An isoleucine sits in the middle of this binding site, on a β-strand whose backbone is open to hydrogen bonds from a partner. The target is a heavy-metal-associated domain-containing protein from Pseudomonadota, possibly a single domain of it, and the binder is a nanobody. All structures and binding effects described here come from computation, not experiment.

Target sequence: MKSIDLRVEGMTCASCVRHVNSALASVAGVDEVSIDLATGRVRVSGDADAQALVAALQDAGYPARREASAPEASKARGCGGGSCCCH

Starting nanobody: QVQLQESGGGLVQAGGSLRLSCAASGHSSSFHTMGWFRQAPGKEREFVGAIRWSGGSTSYADSVKDRFTISRDNAKNTVYLEMNNLKPEDTAVYYCAAASYSTNVYYEEEVYEYWGQGTQVTVSS

Numbering runs sequentially along each chain, with no antibody scheme. The site spans the target's strand from Glu32 to Asp36, the following loop at Leu37 and Ala38, and a helix bearing Ala14, Ser15, Val17, Arg18 and Asn21. The nanobody's CDR3 loop makes most of the contacts. Each step mutates the nanobody, starting from the best design so far, and is compared with that design.

In CDR3, Ser102 pairs its backbone with target Val33 and Ile35 and hydrogen-bonds to Ser34, while Asn104 bonds to target Ile35, Asp36 and Leu37. What do Ser102→His and Asn104→Asp do together?

Prediction: The variant is a better predicted binder, and both mutations are kept. The backbone pairing survives, and His102 reaches target Glu32 with a hydrogen bond. Asp104 lies near the like charge of target Asp36 but bonds to the backbone of Leu37 and Ala38. These added bonds may outweigh the repulsion, though neither mutation can be credited alone.

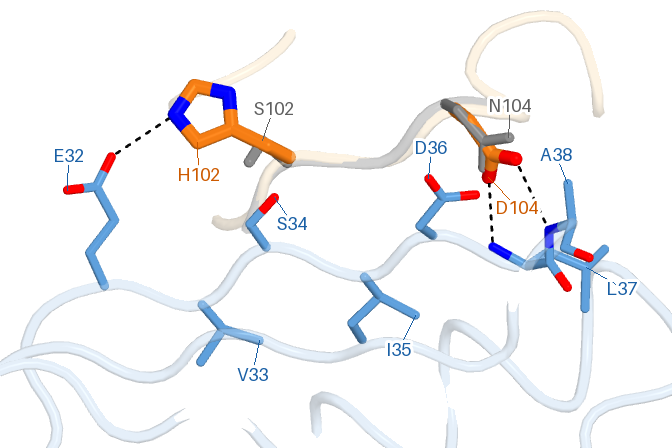
Ser102→His and Asn104→Asp beside target Glu32 to Ala38, with old side chains gray, new ones orange and target residues blue. Only one of the repeated predictions is pictured each time, with dashes for its possible hydrogen bonds; the discussion ignores those that don't recur across predictions.

His32 in CDR1 rests against the target's Glu32, and Ser54 in CDR2 has no steady contact. How does the design fare with His32→Arg and Ser54→Arg?

Prediction: Predicted affinity increases, and both arginines are carried forward. Each forms a salt bridge with target Glu32, and Arg32 also reaches target Asp31. Long, positive side chains seem well suited to this acidic patch.

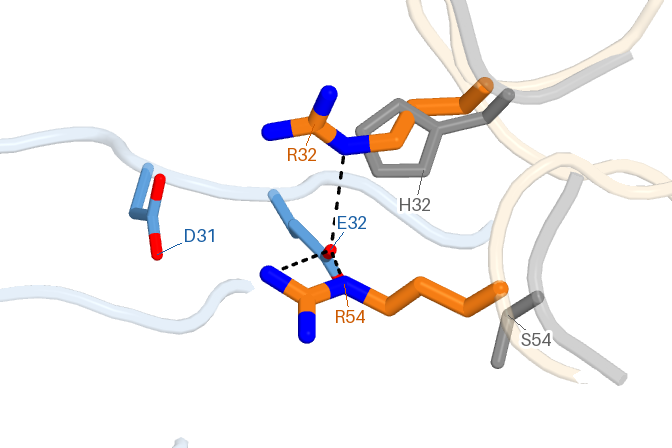
His32→Arg and Ser54→Arg with target Asp31 and Glu32.

Tyr101 in CDR3 lies against target Val17, Asn21, Val33 and Ile35, and Glu113 hydrogen-bonds to target Asn21. What follows from Tyr101→Phe with Glu113→Asn?

Prediction: This pair comes out behind in the prediction. Phe101 keeps the ring's contacts and adds target Arg18, but the shorter Asn113 loses the Asn21 bond and only grazes Arg18. A backbone bond to Arg18 also shifts from binder Tyr112 to Glu110. The lost Asn21 bond or the missing tyrosine hydroxyl could be responsible.

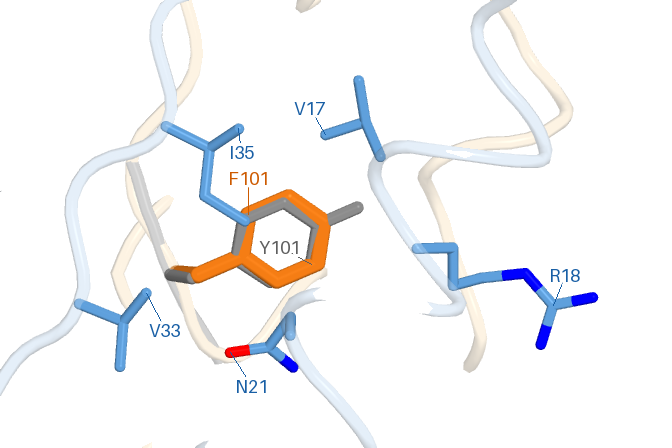
Tyr101→Phe among target Val17, Arg18, Asn21, Val33 and Ile35.

Tyr101 sits between the target's helix and strand, and Val105 touches target Leu37. What happens with Tyr101→Trp and Val105→Tyr?

Prediction: The nanobody is far less likely to bind, by the model, and has no reliable placement on the target. Both side chains grow, so crowding is plausible, but there are no contacts to confirm it.

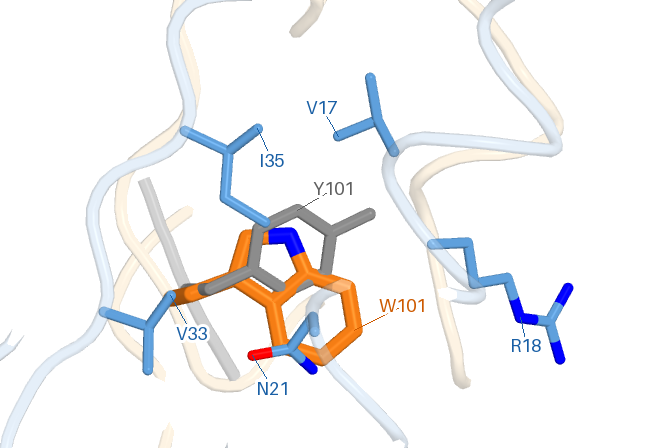
Tyr101→Trp laid onto the earlier design's pose, with target Val17, Arg18, Asn21, Val33 and Ile35.

Glu109 in CDR3 makes no lasting contact with the target. What is the effect of Glu109→Ala?

Prediction: Predicted affinity is essentially unchanged, and Glu109 stays. Alanine makes no steady contact either, so this charge appears to contribute little.

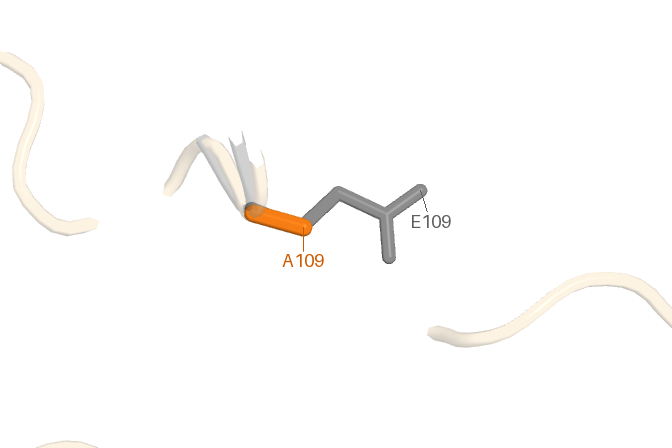
Glu109→Ala, with no target residue close enough to draw.

His102 and Asp104 both pair with the target strand's backbone, and Asp104 also bonds to target Leu37 and Ala38. How do His102→Asn and Asp104→Asn compare?

Prediction: The two designs come out about level in the prediction, so the mutations are not kept. Asn102 hydrogen-bonds to target Ser34, and Asn104 trades the Ala38 bond for one to Asp36. Binder Arg32 and Arg54 also gain contacts with target Asp31. The strand pairing persists, which suggests that several polar side chains can support it.

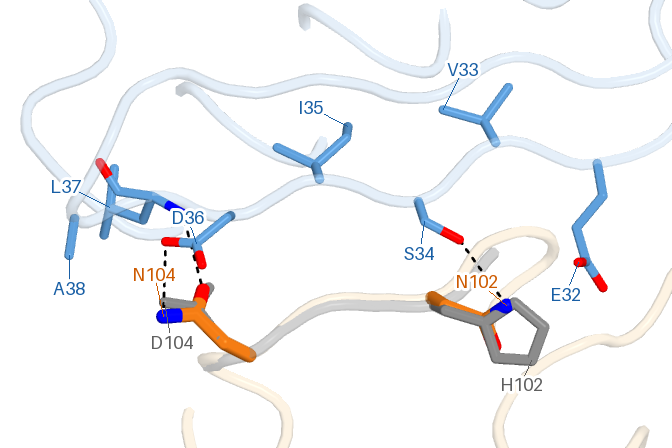
His102→Asn and Asp104→Asn along target Glu32 to Ala38.

Arg54 forms a salt bridge with target Glu32, and Thr103 in CDR3 hydrogen-bonds to the backbone of target Ile35. What comes of Arg54→Glu and Thr103→Val?

Prediction: The result is a poorer predicted binder. Glu54 puts a negative charge next to target Glu32. Val103 resembles threonine in shape but has no hydroxyl to donate a bond, and merely brushes target Val17 and Ile35. Either change could explain the decline.

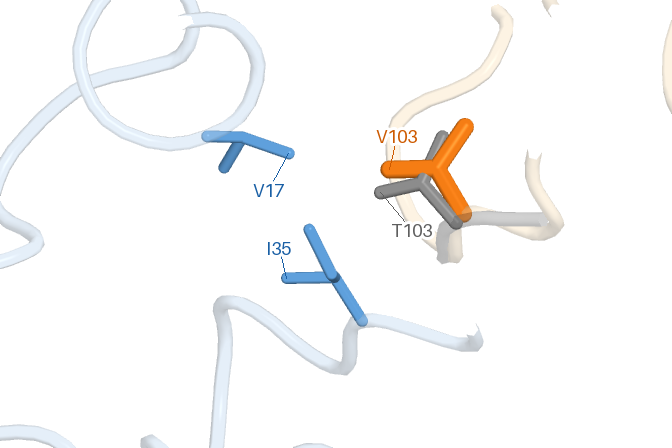
Thr103→Val with target Val17 and Ile35.

The binder's Arg32 lies against target Glu32 and forms salt bridges with it and Asp31. Where does Arg32→Tyr leave the design?

Prediction: It is about as likely to bind as before, by the model, and arginine is retained. Tyr32 gives up the salt bridges but still rests on target Glu32. A broad ring may make up for the charge, especially with binder Arg54 still present.

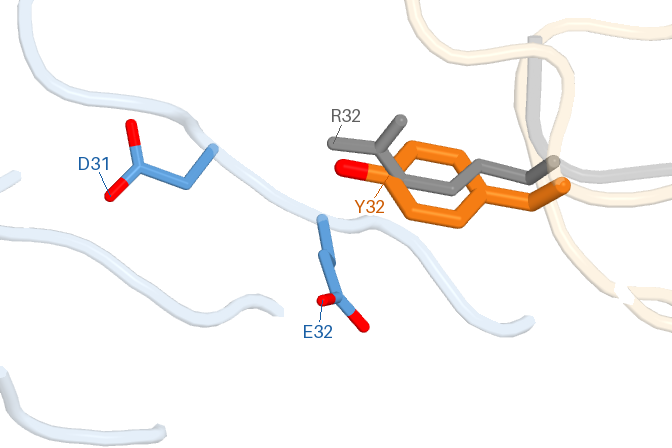
Arg32→Tyr with target Asp31 and Glu32.

On the target's helix, the binder's CDR3 residue Glu110 touches Ala14, and Val111 touches Ala14 and Val17. What do Glu110→Trp and Val111→Asp bring?

Prediction: Predicted affinity decreases sharply, and no dependable pose emerges. Aspartate would press a charge against nonpolar side chains, and tryptophan may be too bulky, but the two effects cannot be separated.

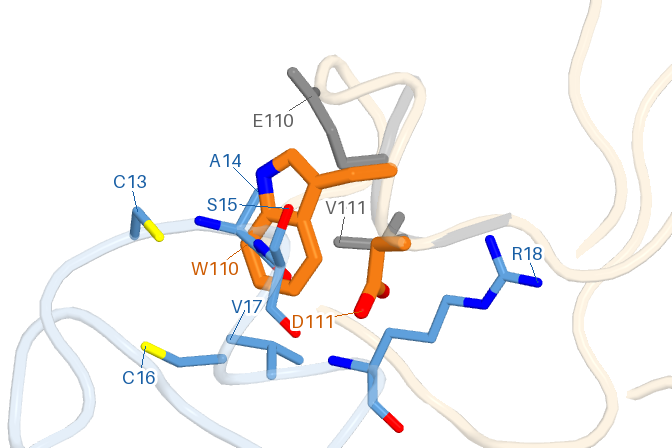
Glu110→Trp and Val111→Asp laid onto the earlier design's pose, with target Cys13 to Arg18.

Ser100 in CDR3 only skims target Asn21, while Glu108 rests on target Ala14. How does Ser100→Leu with Glu108→Gly turn out?

Prediction: The variant comes out behind in the prediction. Neither new residue holds a steady contact, although binder Val105 now reaches target Ala14 and Val17. Glycine removes a contact and may loosen the loop, while leucine adds bulk without finding a partner.

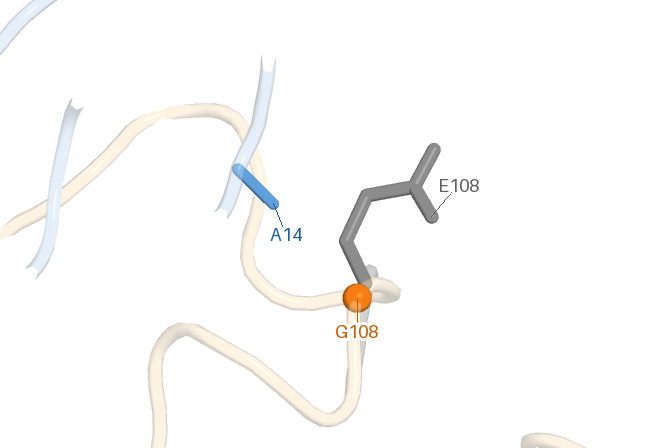
Glu108→Gly with target Ala14.

Thr103 bonds to the backbone of target Ile35, and Glu110 contacts target Ala14. What is the outcome of Thr103→Trp and Glu110→Arg?

Prediction: This is a much poorer predicted binder, with no trustworthy pose. Tryptophan may not fit beside the paired strands, and arginine brings a positive charge toward a helix that already carries target Arg18. Both explanations are tentative.

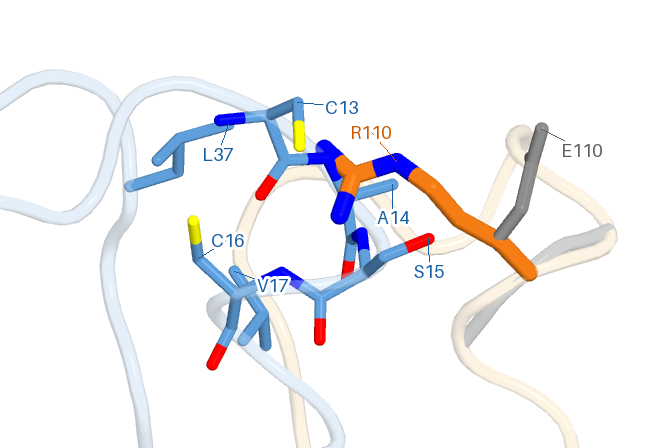
Glu110→Arg laid onto the earlier design's pose, with target Cys13 to Val17 and Leu37.

Thr33 in the binder's CDR1 has no steady contact with the target. What does Thr33→Ile do?

Prediction: The nanobody is more likely to bind, by the model, and Ile33 joins the best design so far. It makes no steady target contact either, but binder His102 regains its hydrogen bond to target Glu32, absent just before this step. Isoleucine might help position the neighboring loops, though the contacts alone do not explain the gain.

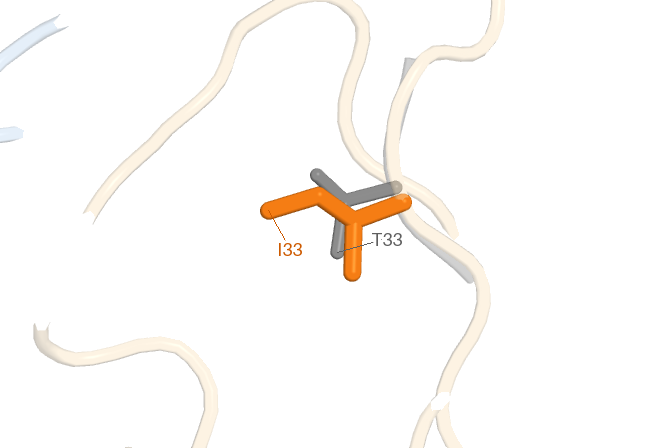
Thr33→Ile, with no target residue near enough to draw.

With Ile33 beside it, the binder's Arg32 lies against target Glu32 and forms a salt bridge with it. What results from Arg32→Thr?

Prediction: Predicted affinity decreases. Thr32 hardly reaches target Glu32. Since tyrosine was tolerated here, the likely problem is losing reach and contact area along with the charge.

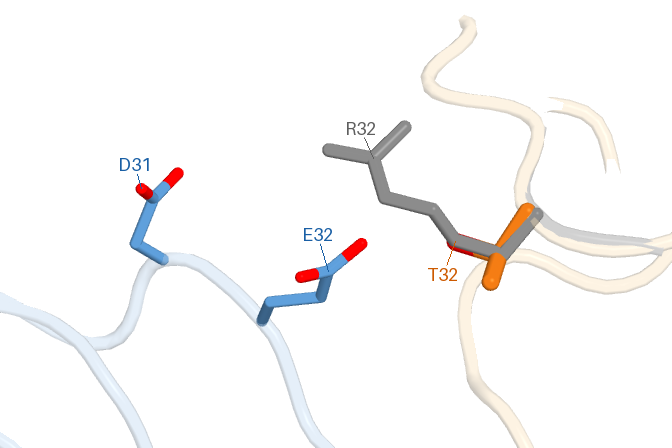
Arg32→Thr with target Asp31 and Glu32.

Thr103 and Glu110 contact the target at Ile35 and Ala14, respectively. How do Thr103→Tyr and Glu110→Asn fare?

Prediction: The variant falls far behind in the prediction and cannot be placed with confidence. As with Trp103, a large ring may disrupt the strand pairing. Both variants also change Glu110, however, so position 103 cannot take the blame alone.

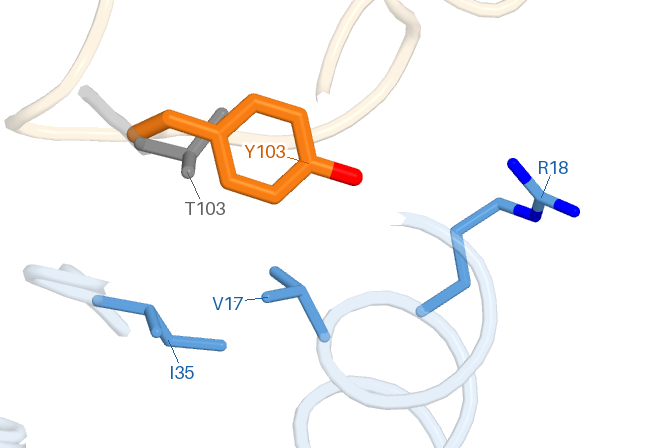
Thr103→Tyr with target Val17, Arg18 and Ile35.

Arg54 pairs with the charge of target Glu32, and Asp104 bonds to the backbone of target Ile35, Leu37 and Ala38. What happens with Arg54→His and Asp104→Phe?

Prediction: Binding becomes far less likely, by the model. His54 has no steady contact, and Phe104 only leans on target Asp36, with all three backbone bonds gone. Binder Glu110 and Glu113 gain contacts with target Arg18, but these apparently cannot offset losses at both ends of the strand.

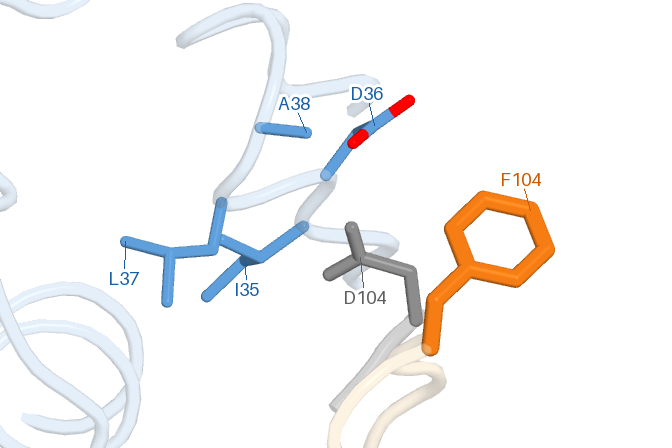
Asp104→Phe with target Ile35, Asp36, Leu37 and Ala38.

Arg32 has its salt bridge to target Glu32, and Tyr101 touches target Val17, Asn21, Val33 and Ile35. What is the effect of Arg32→Leu with Tyr101→Phe?

Prediction: Together they make a poorer predicted binder. Leu32 touches target Glu32 without a salt bridge, and Phe101 keeps the ring's contacts. Binder His102 loses its bond to target Glu32, and Glu113 loses its bond to target Asn21 while settling against Arg18. The thinner polar network may account for the decline, but neither mutation is isolated.

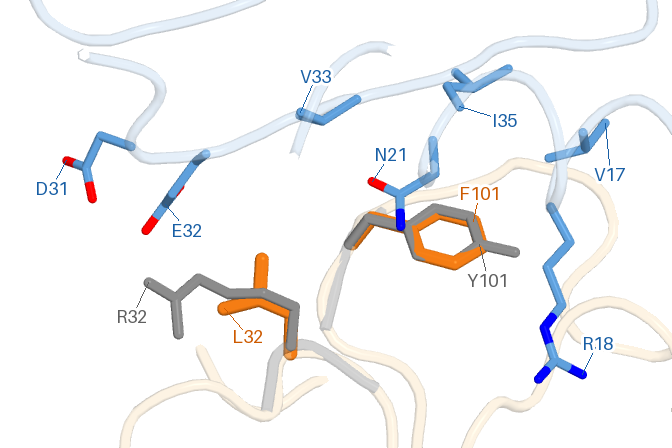
Arg32→Leu and Tyr101→Phe with target Val17, Arg18, Asn21, Asp31, Glu32, Val33 and Ile35.

Asp104 bonds to the target's backbone close to the like charge of Asp36, and Glu110 touches target Ala14. What follows from Asp104→Lys and Glu110→Asp?

Prediction: Predicted affinity goes down. Lys104 forms a salt bridge with target Asp36 but loses the bonds to Ile35, Leu37 and Ala38. Asp110 bonds to target Ser15 and takes over the Arg18 backbone bond from binder Tyr112. Backbone bonding at position 104 seems to matter more than matching the nearby charge, although Asp110 may contribute to the loss.

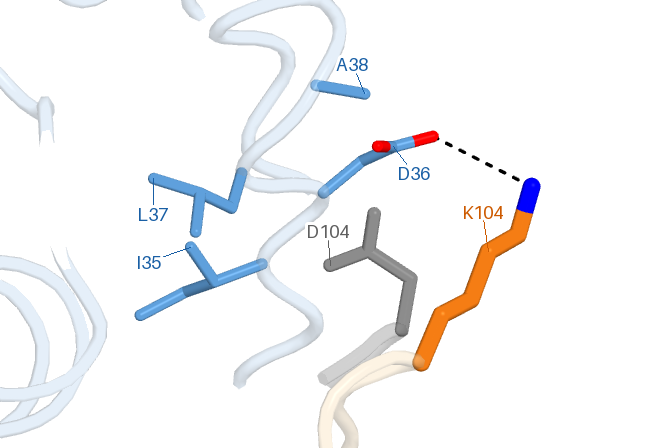
Asp104→Lys with target Ile35, Asp36, Leu37 and Ala38.

The best design overall carries His32→Arg, Thr33→Ile, Ser54→Arg, Ser102→His and Asn104→Asp. It is a far better predicted binder than the starting nanobody, and its interface is modelled with confidence.

Final nanobody: QVQLQESGGGLVQAGGSLRLSCAASGHSSSFRIMGWFRQAPGKEREFVGAIRWRGGSTSYADSVKDRFTISRDNAKNTVYLEMNNLKPEDTAVYYCAAASYHTDVYYEEEVYEYWGQGTQVTVSS

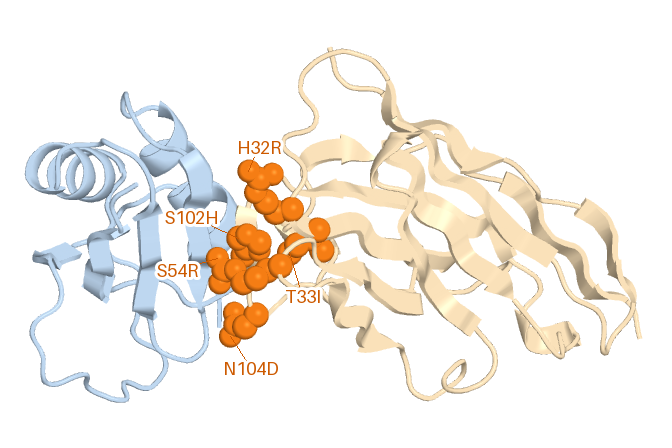
The whole final complex, with the target pale blue, the binder pale orange and side chains that differ from the start as orange spheres.

The predictions favor a binder whose CDR3 pairs with the target's strand at Val33 and Ile35. That goes with histidine or asparagine at binder position 102, threonine at 103, and a short polar residue at 104, aspartate or asparagine, that bonds to the following loop. Around target Glu32 they favor arginine at binder 54 and a far-reaching side chain at 32, arginine or tyrosine, with isoleucine at 33 apparently helping indirectly. Toward the target's helix, they favor keeping binder Tyr101 against Val17 and Asn21, Val111 against Ala14 and Val17, Glu108 and Glu110 at Ala14, and Glu113 bonded to Asn21.

The changes to avoid, mostly inferred from paired mutations, are extra bulk at binder 101, 103 or 105, phenylalanine or lysine at 104, a negative charge at 54 or 111, and a short side chain such as threonine at 32.